# Reading the interface between a minibinder and a bacterial transcriptional regulator

The starting design is a 74-residue minibinder with three helices. Its second helix supplies most of the interface, lying across both a strand-and-loop region and a helical region of the target, with the first helix alongside. The target is a helix-turn-helix transcriptional regulator from Paraburkholderia bannensis.

Target sequence: MNARIRRQSDTSKSAGRSEDYHDYQDVPRVITAFARDHAAGSYNVPHSHPRGQLLYASKGLMKVSSDNGIWFIPPQRGLWIPAGIVHDQAMLTETWIRTIYVSPKQARQFGSRVKVVEIDTLLRELILALMEQPMLYPLSVANRSIVALILHKLQHSRSVPIEIPWPRDRRLVSICERIIAAPADAQTIEQWSKIAGASSRTLIRLFIKETGITYRQWTQQVRLAHALIMLEAGKPINRIAEELGFDSPSAFSAMFRRIVGTAPRDYLKRA

Starting design: MASKIAELFRKFFRNQIDEAENFVKKSDKYDKKSGRTLLRFFLFFSFTGEYFSPKLRRRLRRFLRRIRRRFGLS

Structure prediction before any mutation:
Amino acid sequence: MNARIRRQSDTSKSAGRSEDYHDYQDVPRVITAFARDHAAGSYNVPHSHPRGQLLYASKGLMKVSSDNGIWFIPPQRGLWIPAGIVHDQAMLTETWIRTIYVSPKQARQFGSRVKVVEIDTLLRELILALMEQPMLYPLSVANRSIVALILHKLQHSRSVPIEIPWPRDRRLVSICERIIAAPADAQTIEQWSKIAGASSRTLIRLFIKETGITYRQWTQQVRLAHALIMLEAGKPINRIAEELGFDSPSAFSAMFRRIVGTAPRDYLKRA
Amino acid sequence: MASKIAELFRKFFRNQIDEAENFVKKSDKYDKKSGRTLLRFFLFFSFTGEYFSPKLRRRLRRFLRRIRRRFGLS
């Protein structure tokens, strides 16, 4: 029935593995490796944990939300989630979770912000190699080397801007919620300023300060996020471009390629 | 074929909102971070175009209001 390779997520506590992420938090190892396969449409409600997490899937598209933003994790990407951050998670396709949890002490070196990072071939294989071990893997030279290399790769990973960062100011929050709900109808910051009761200069400065990107960049990230969902739902590229307010399918594809790194058609193939 | 994929997507979304509704029932009303996380997640689906029926869109709107009320969010 089950091949040994296919059964990483199927281990019992007596075999040193669990499908409960809580079991991977208080373990005398710098890194614990957690595997779980999910059907398309699966959803994990908001939760937090004391370890920092590199959320990675060897297969599948994920969407994660927190108080501070929304992130999309396509193949060849991971999500760094600092210790204690409340987040949820949806598997938009069949997804093979291959997560590592990093001790609180070591996780502090990777910063306090959630970020999408590139998972190159070496990092992927290091993570998967640790997945072949029990939760309490031997502290051999080989396993210590794998752990050290994973930590090194995490420290030197590039951030990838597939995110919708969220502001704290109530006026900006209200604007962002309106844009998320109706991205094609997004107004200029000047038009919003008349509604918000603040100068446009104030809103522009505060938007960059609190989100790290310009208002225009932010609205583009929202369009990208909606496009990813519409693509997964099977909507034709020309309809996506039209509904999101792009001048043409070519303009949409250019934006998509610039941010995601592949054309929309190639993204659907997940080559 | 596109309508079959859209129907599967709607089914997955209904499952997600079912899980979230159960979570809200059990949650601490003072857990504002969880409330805002849910709000961010589901607000994103307000722009659904032709994929969601009027009934499903109404369910989403009701749930967004429930999140705001439950956790004291604006």

All structures and binding effects described here are computed, not measured. Mutations always refer to the binder, and each variant is made from, and compared with, the best design so far.

## 1. Q16V/F41W

What happens when Q16V in helix 1 is paired with F41W in helix 2? The variant is predicted to bind much more weakly. Originally, binder Q16 and F41 both touch target Y43, and F41 also meets target K63, D88 and A90. The variant cannot be placed reliably, so its contacts are unknown. Tryptophan may be too bulky for this strand surface, but either mutation could be responsible.

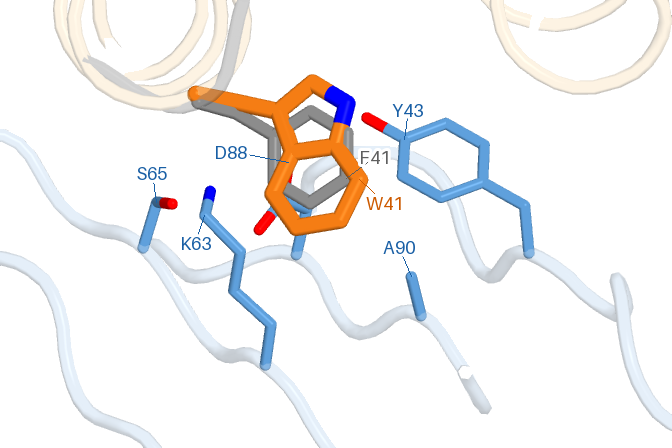
F41W beside target Y43, K63, D88 and A90, with the old side chain gray, the new one orange and target residues blue. Here and below, any dashes link polar atoms that lie close in one sampled model; some don't hold up in repeat predictions, and the text doesn't count them.

## 2. F47A

And if F47A trims a helix 2 ring to a methyl group? The predicted effect is negative. Phenylalanine lies against target P183, H226, M230, E243 and L244. Alanine keeps only P183 and adds a backbone hydrogen bond with target A181, which probably cannot repay the lost nonpolar burial.

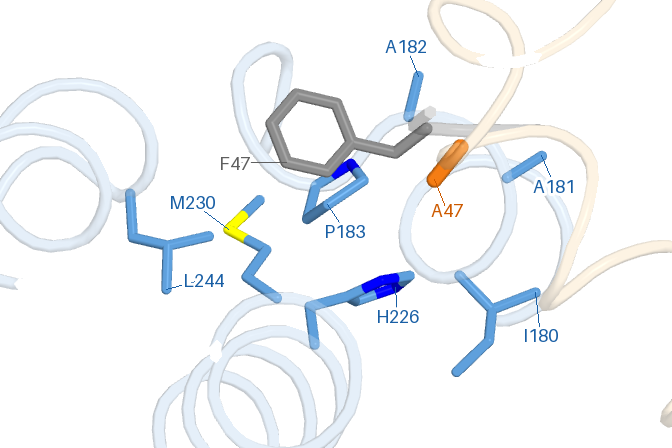
F47A among target A181, P183, H226, M230 and L244.

## 3. Y51T

How does Y51T, a turn further along, fare? It gives a far poorer predicted binder. The tyrosine rests on target A233 and K235, where a helix runs into a loop. No dependable arrangement emerges with threonine, whose short, branched side chain may fail to reach them.

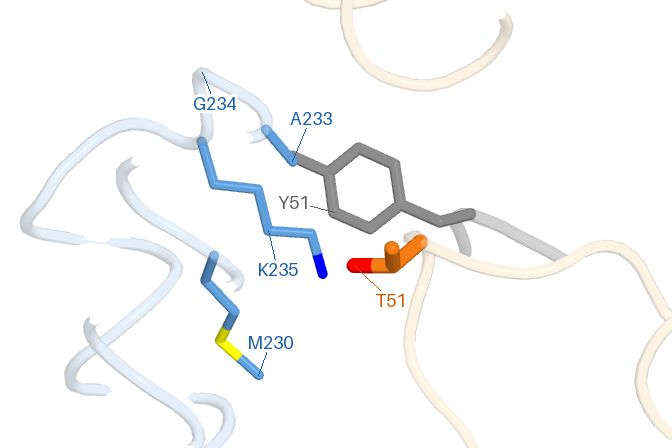
Y51T near target M230, A233, G234 and K235.

## 4. F12L/F23L

What do two leucines in helix 1, F12L/F23L, do? Together they are predicted to be highly damaging. Binder F12 covers target A40 and G41, while binder F23 covers target V45 and P46. Broad rings plausibly suit such shallow surfaces, but the variant's position is uncertain and the two effects cannot be separated.

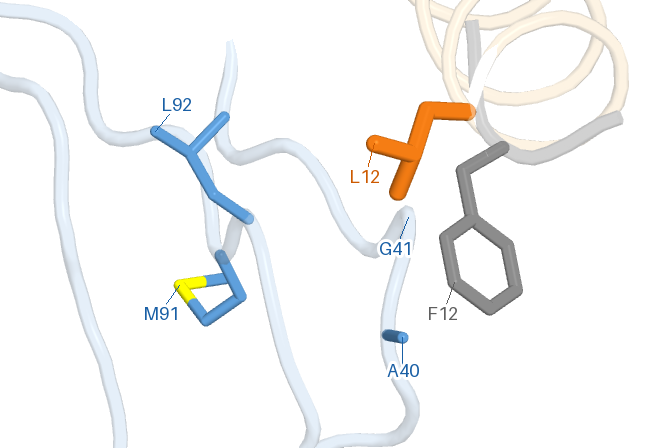
F12L beside target A40, G41, M91 and L92.

## 5. F41L

What about F41L on its own? Predicted binding is much weaker, and the complex has no trustworthy geometry. Leucine remains hydrophobic, so the site lined by target Y43, K63, D88 and A90 seems to ask for something more, perhaps a flat ring.

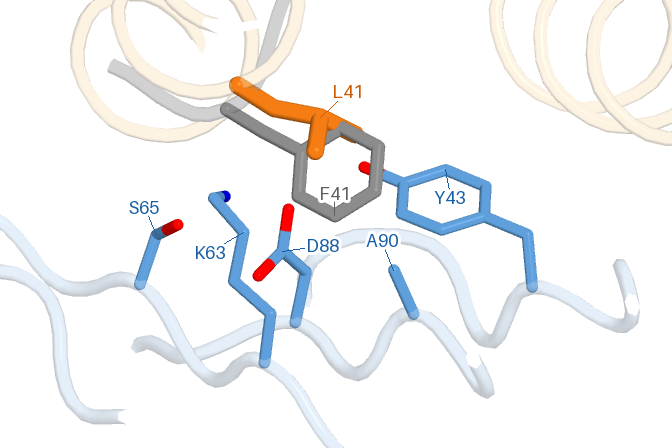
F41L among target Y43, K63, D88 and A90.

## 6. F23V/T37M

Suppose one side chain shrinks while another grows, as in F23V/T37M? The predicted effect is strongly negative. Binder T37 nestles among target P46, S65, S66, H87 and D88 and hydrogen-bonds to the backbone of target D67. Methionine may overfill that niche, or valine may uncover target V45 and P46. Without a reliable placement, both remain possible.

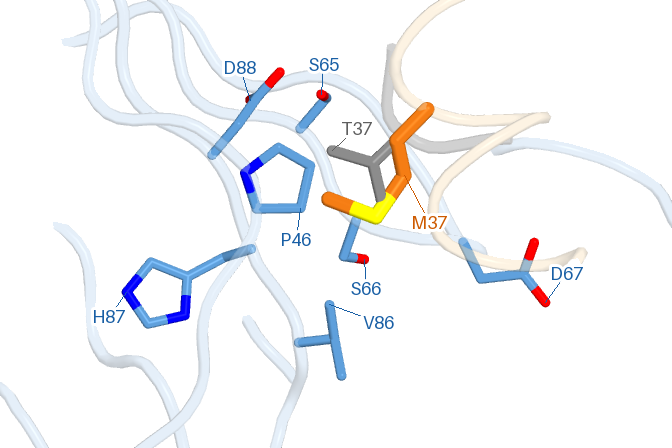
T37M surrounded by target P46, S65, S66, D67 and D88.

## 7. A6D/F9W

Where does A6D/F9W in helix 1 take us? To a poorer predicted binder. Binder A6 only grazes target A233, and aspartate finds no lasting partner. At position 9, tryptophan keeps target A233 but trades target I229 for L92 and E232. Leaving the nonpolar I229 may cost something, though so may the added charge.

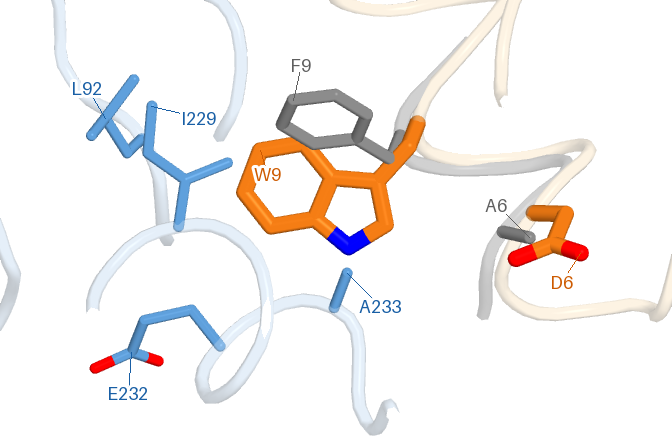
A6D and F9W near target L92, I229, E232 and A233.

## 8. L39N

What comes of making a helix 2 leucine polar with L39N? The variant is predicted to bind far more weakly. Leucine hardly reaches target E177, whereas asparagine hydrogen-bonds to it, and binder R40 gains a hydrogen bond to the backbone of target D67. These contacts do not explain the loss; leucine may matter to the binder's own fold.

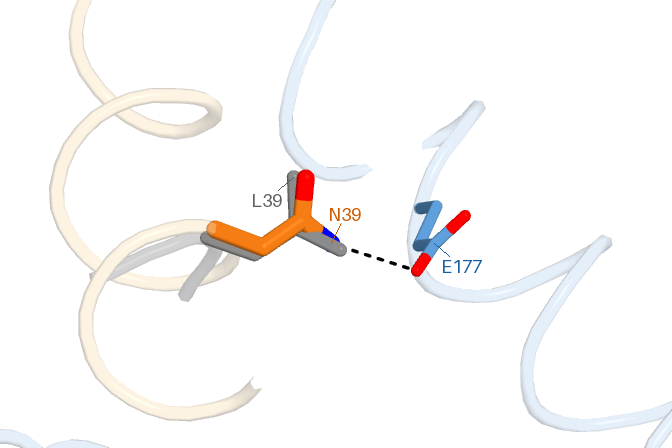
L39N next to target E177.

## 9. E50K

How does a charge reversal in helix 2, E50K, play out? It is predicted to be highly advantageous, and this variant becomes the best design so far. Glutamate sits close to the equally negative target E243, while lysine forms a salt bridge with it. Turning repulsion into attraction is the likely cause. New contacts also appear elsewhere, including binder I5 with target K235 and binder F47 with target A181.

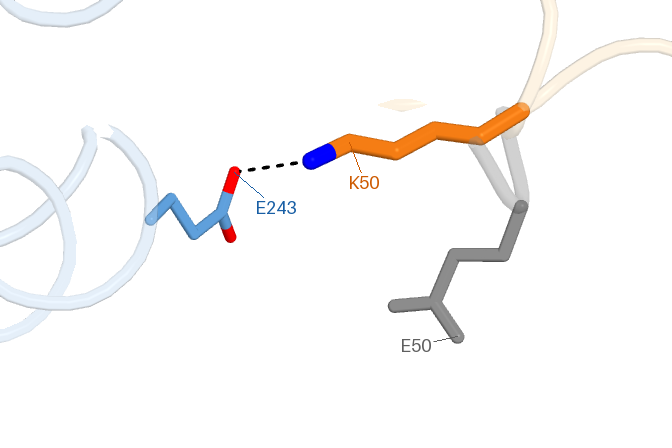
E50K beside target E243, with the old binder laid onto the new pose.

## 10. R40D

With E50K carried forward, what does another reversal, R40D, bring? Much weaker predicted binding. The arginine hydrogen-bonds to the backbone of target D67 and leans on target I70 and W166. The variant's placement is unresolved, but aspartate is short, cannot donate that bond and would probably be repelled by D67.

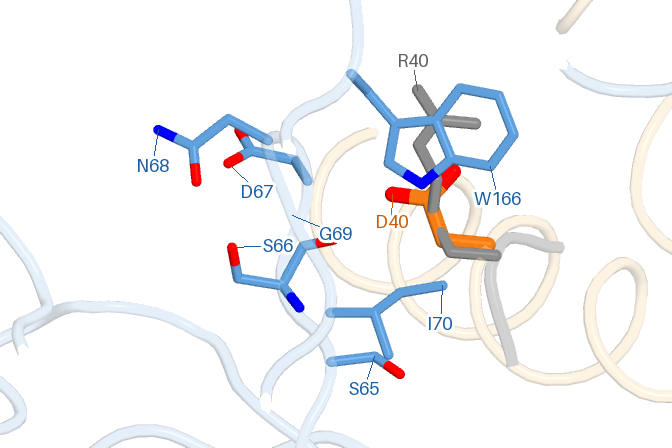
R40D near target D67, I70 and W166.

## 11. L39M

What if position 39 changes but stays nonpolar, with L39M? This is a far poorer predicted binder. Leucine's faint touch on target E177 disappears, as do the contacts of binder I5 with target K235 and binder F47 with target A181. The binder may shift subtly, but so small a change in contacts leaves the size of the loss unexplained.

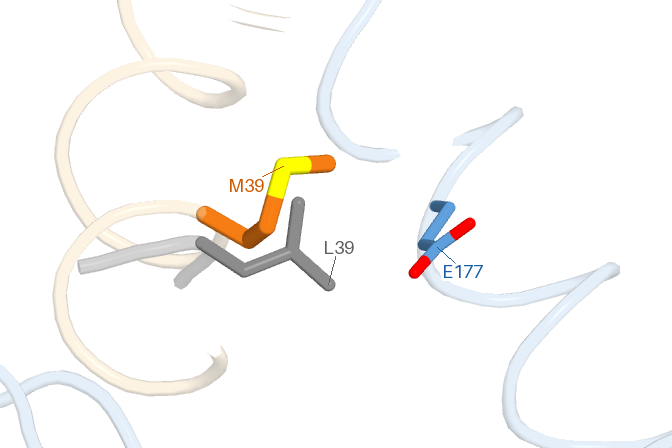
L39M next to target E177.

## 12. T37I/F41H

How do T37I/F41H, a helical turn apart, work out together? The variant is predicted to bind more tightly, so both mutations join E50K in the best design so far. Isoleucine gives up threonine's hydrogen bond but stays in the niche, touching target D67 and reaching V86 in place of H87. Histidine keeps the contact with target Y43, loses D88 and A90, and hydrogen-bonds to target K63, which phenylalanine did through its backbone. Binder R40 also gains salt bridges with target D67 and E177.

Each replacement preserves a shape, branched at 37 and a compact ring at 41, which may be why the pair fits. Neither can be credited alone.

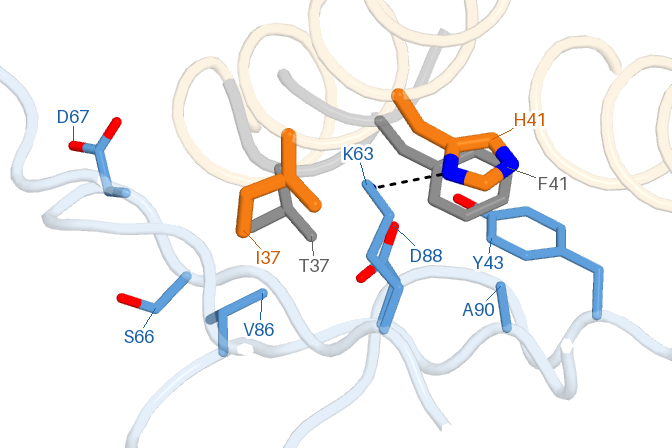
T37I and F41H among target Y43, K63, D67, V86 and D88.

## 13. F12I/F44D

What follows from F12I/F44D, which replaces a ring in each of the first two helices? The predicted effect is negative. Binder F44 fills a pocket formed by target K63, F72, I180, A225, H226 and I229. Aspartate instead makes a salt bridge with K63 and a hydrogen bond with H226, probably poor compensation in a largely nonpolar site. Isoleucine may contribute too, since it keeps target G41 but loses A40 and L92.

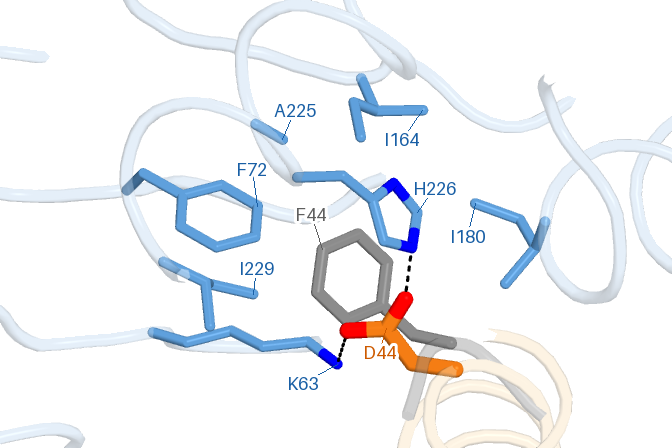
F44D among target K63, F72, I180, H226 and I229.

## 14. L38G/L39Y

And when adjacent leucines change in L38G/L39Y? The pair is predicted to be damaging. Binder L38 sits against target Y43 and P46, which glycine scarcely reaches, and glycine may also loosen the helix. Tyrosine, like leucine, only skims target E177, so its share of the loss is unclear.

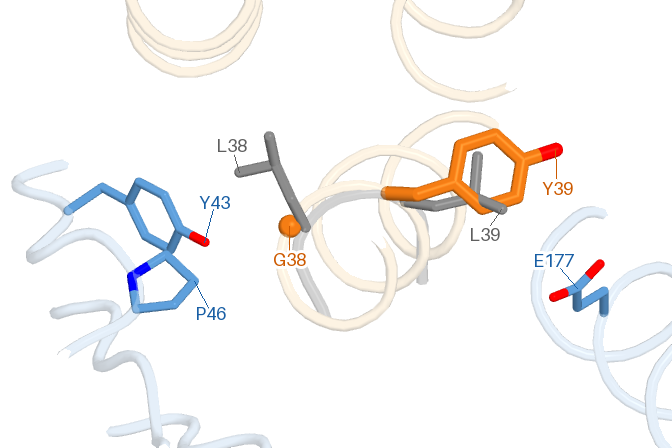
L38G and L39Y near target Y43, P46 and E177.

## The resulting design and what the target favors

The best design overall carries T37I/F41H/E50K. It is predicted to bind much more tightly than the start, with a confidently modelled interface.

Final design: MASKIAELFRKFFRNQIDEAENFVKKSDKYDKKSGRILLRHFLFFSFTGKYFSPKLRRRLRRFLRRIRRRFGLS

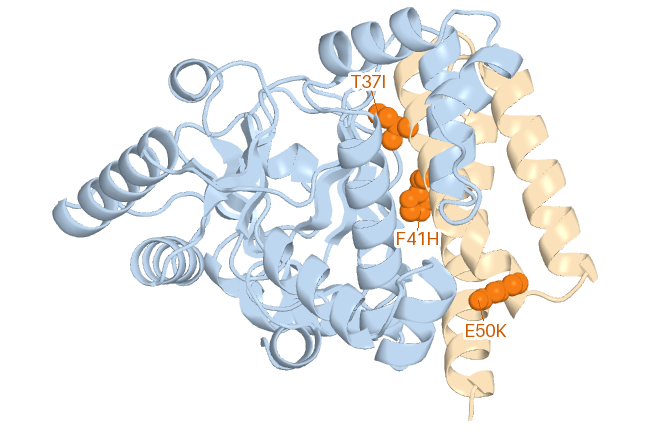
The whole final complex, with the target pale blue, the binder pale orange and the side chains changed by T37I/F41H/E50K as orange spheres.

What, then, does this target want? The predictions favor large nonpolar side chains at binder positions 44 and 47, against the target's helical region, with tyrosine at 51. On the strands and loops, they favor isoleucine at 37 together with histidine at 41. Phenylalanines at 9, 12 and 23 and leucine at 38 appear worth keeping, although, like F44, they are only ever changed alongside another residue. Leucine is also preferred at 39, for reasons the contacts do not reveal.

For charge, the predictions favor lysine at binder position 50, facing target E243, and arginine at 40, near target D67 and E177. They disfavor acidic residues at those two positions, leucine at 41, and small side chains in place of the rings at 47 and 51.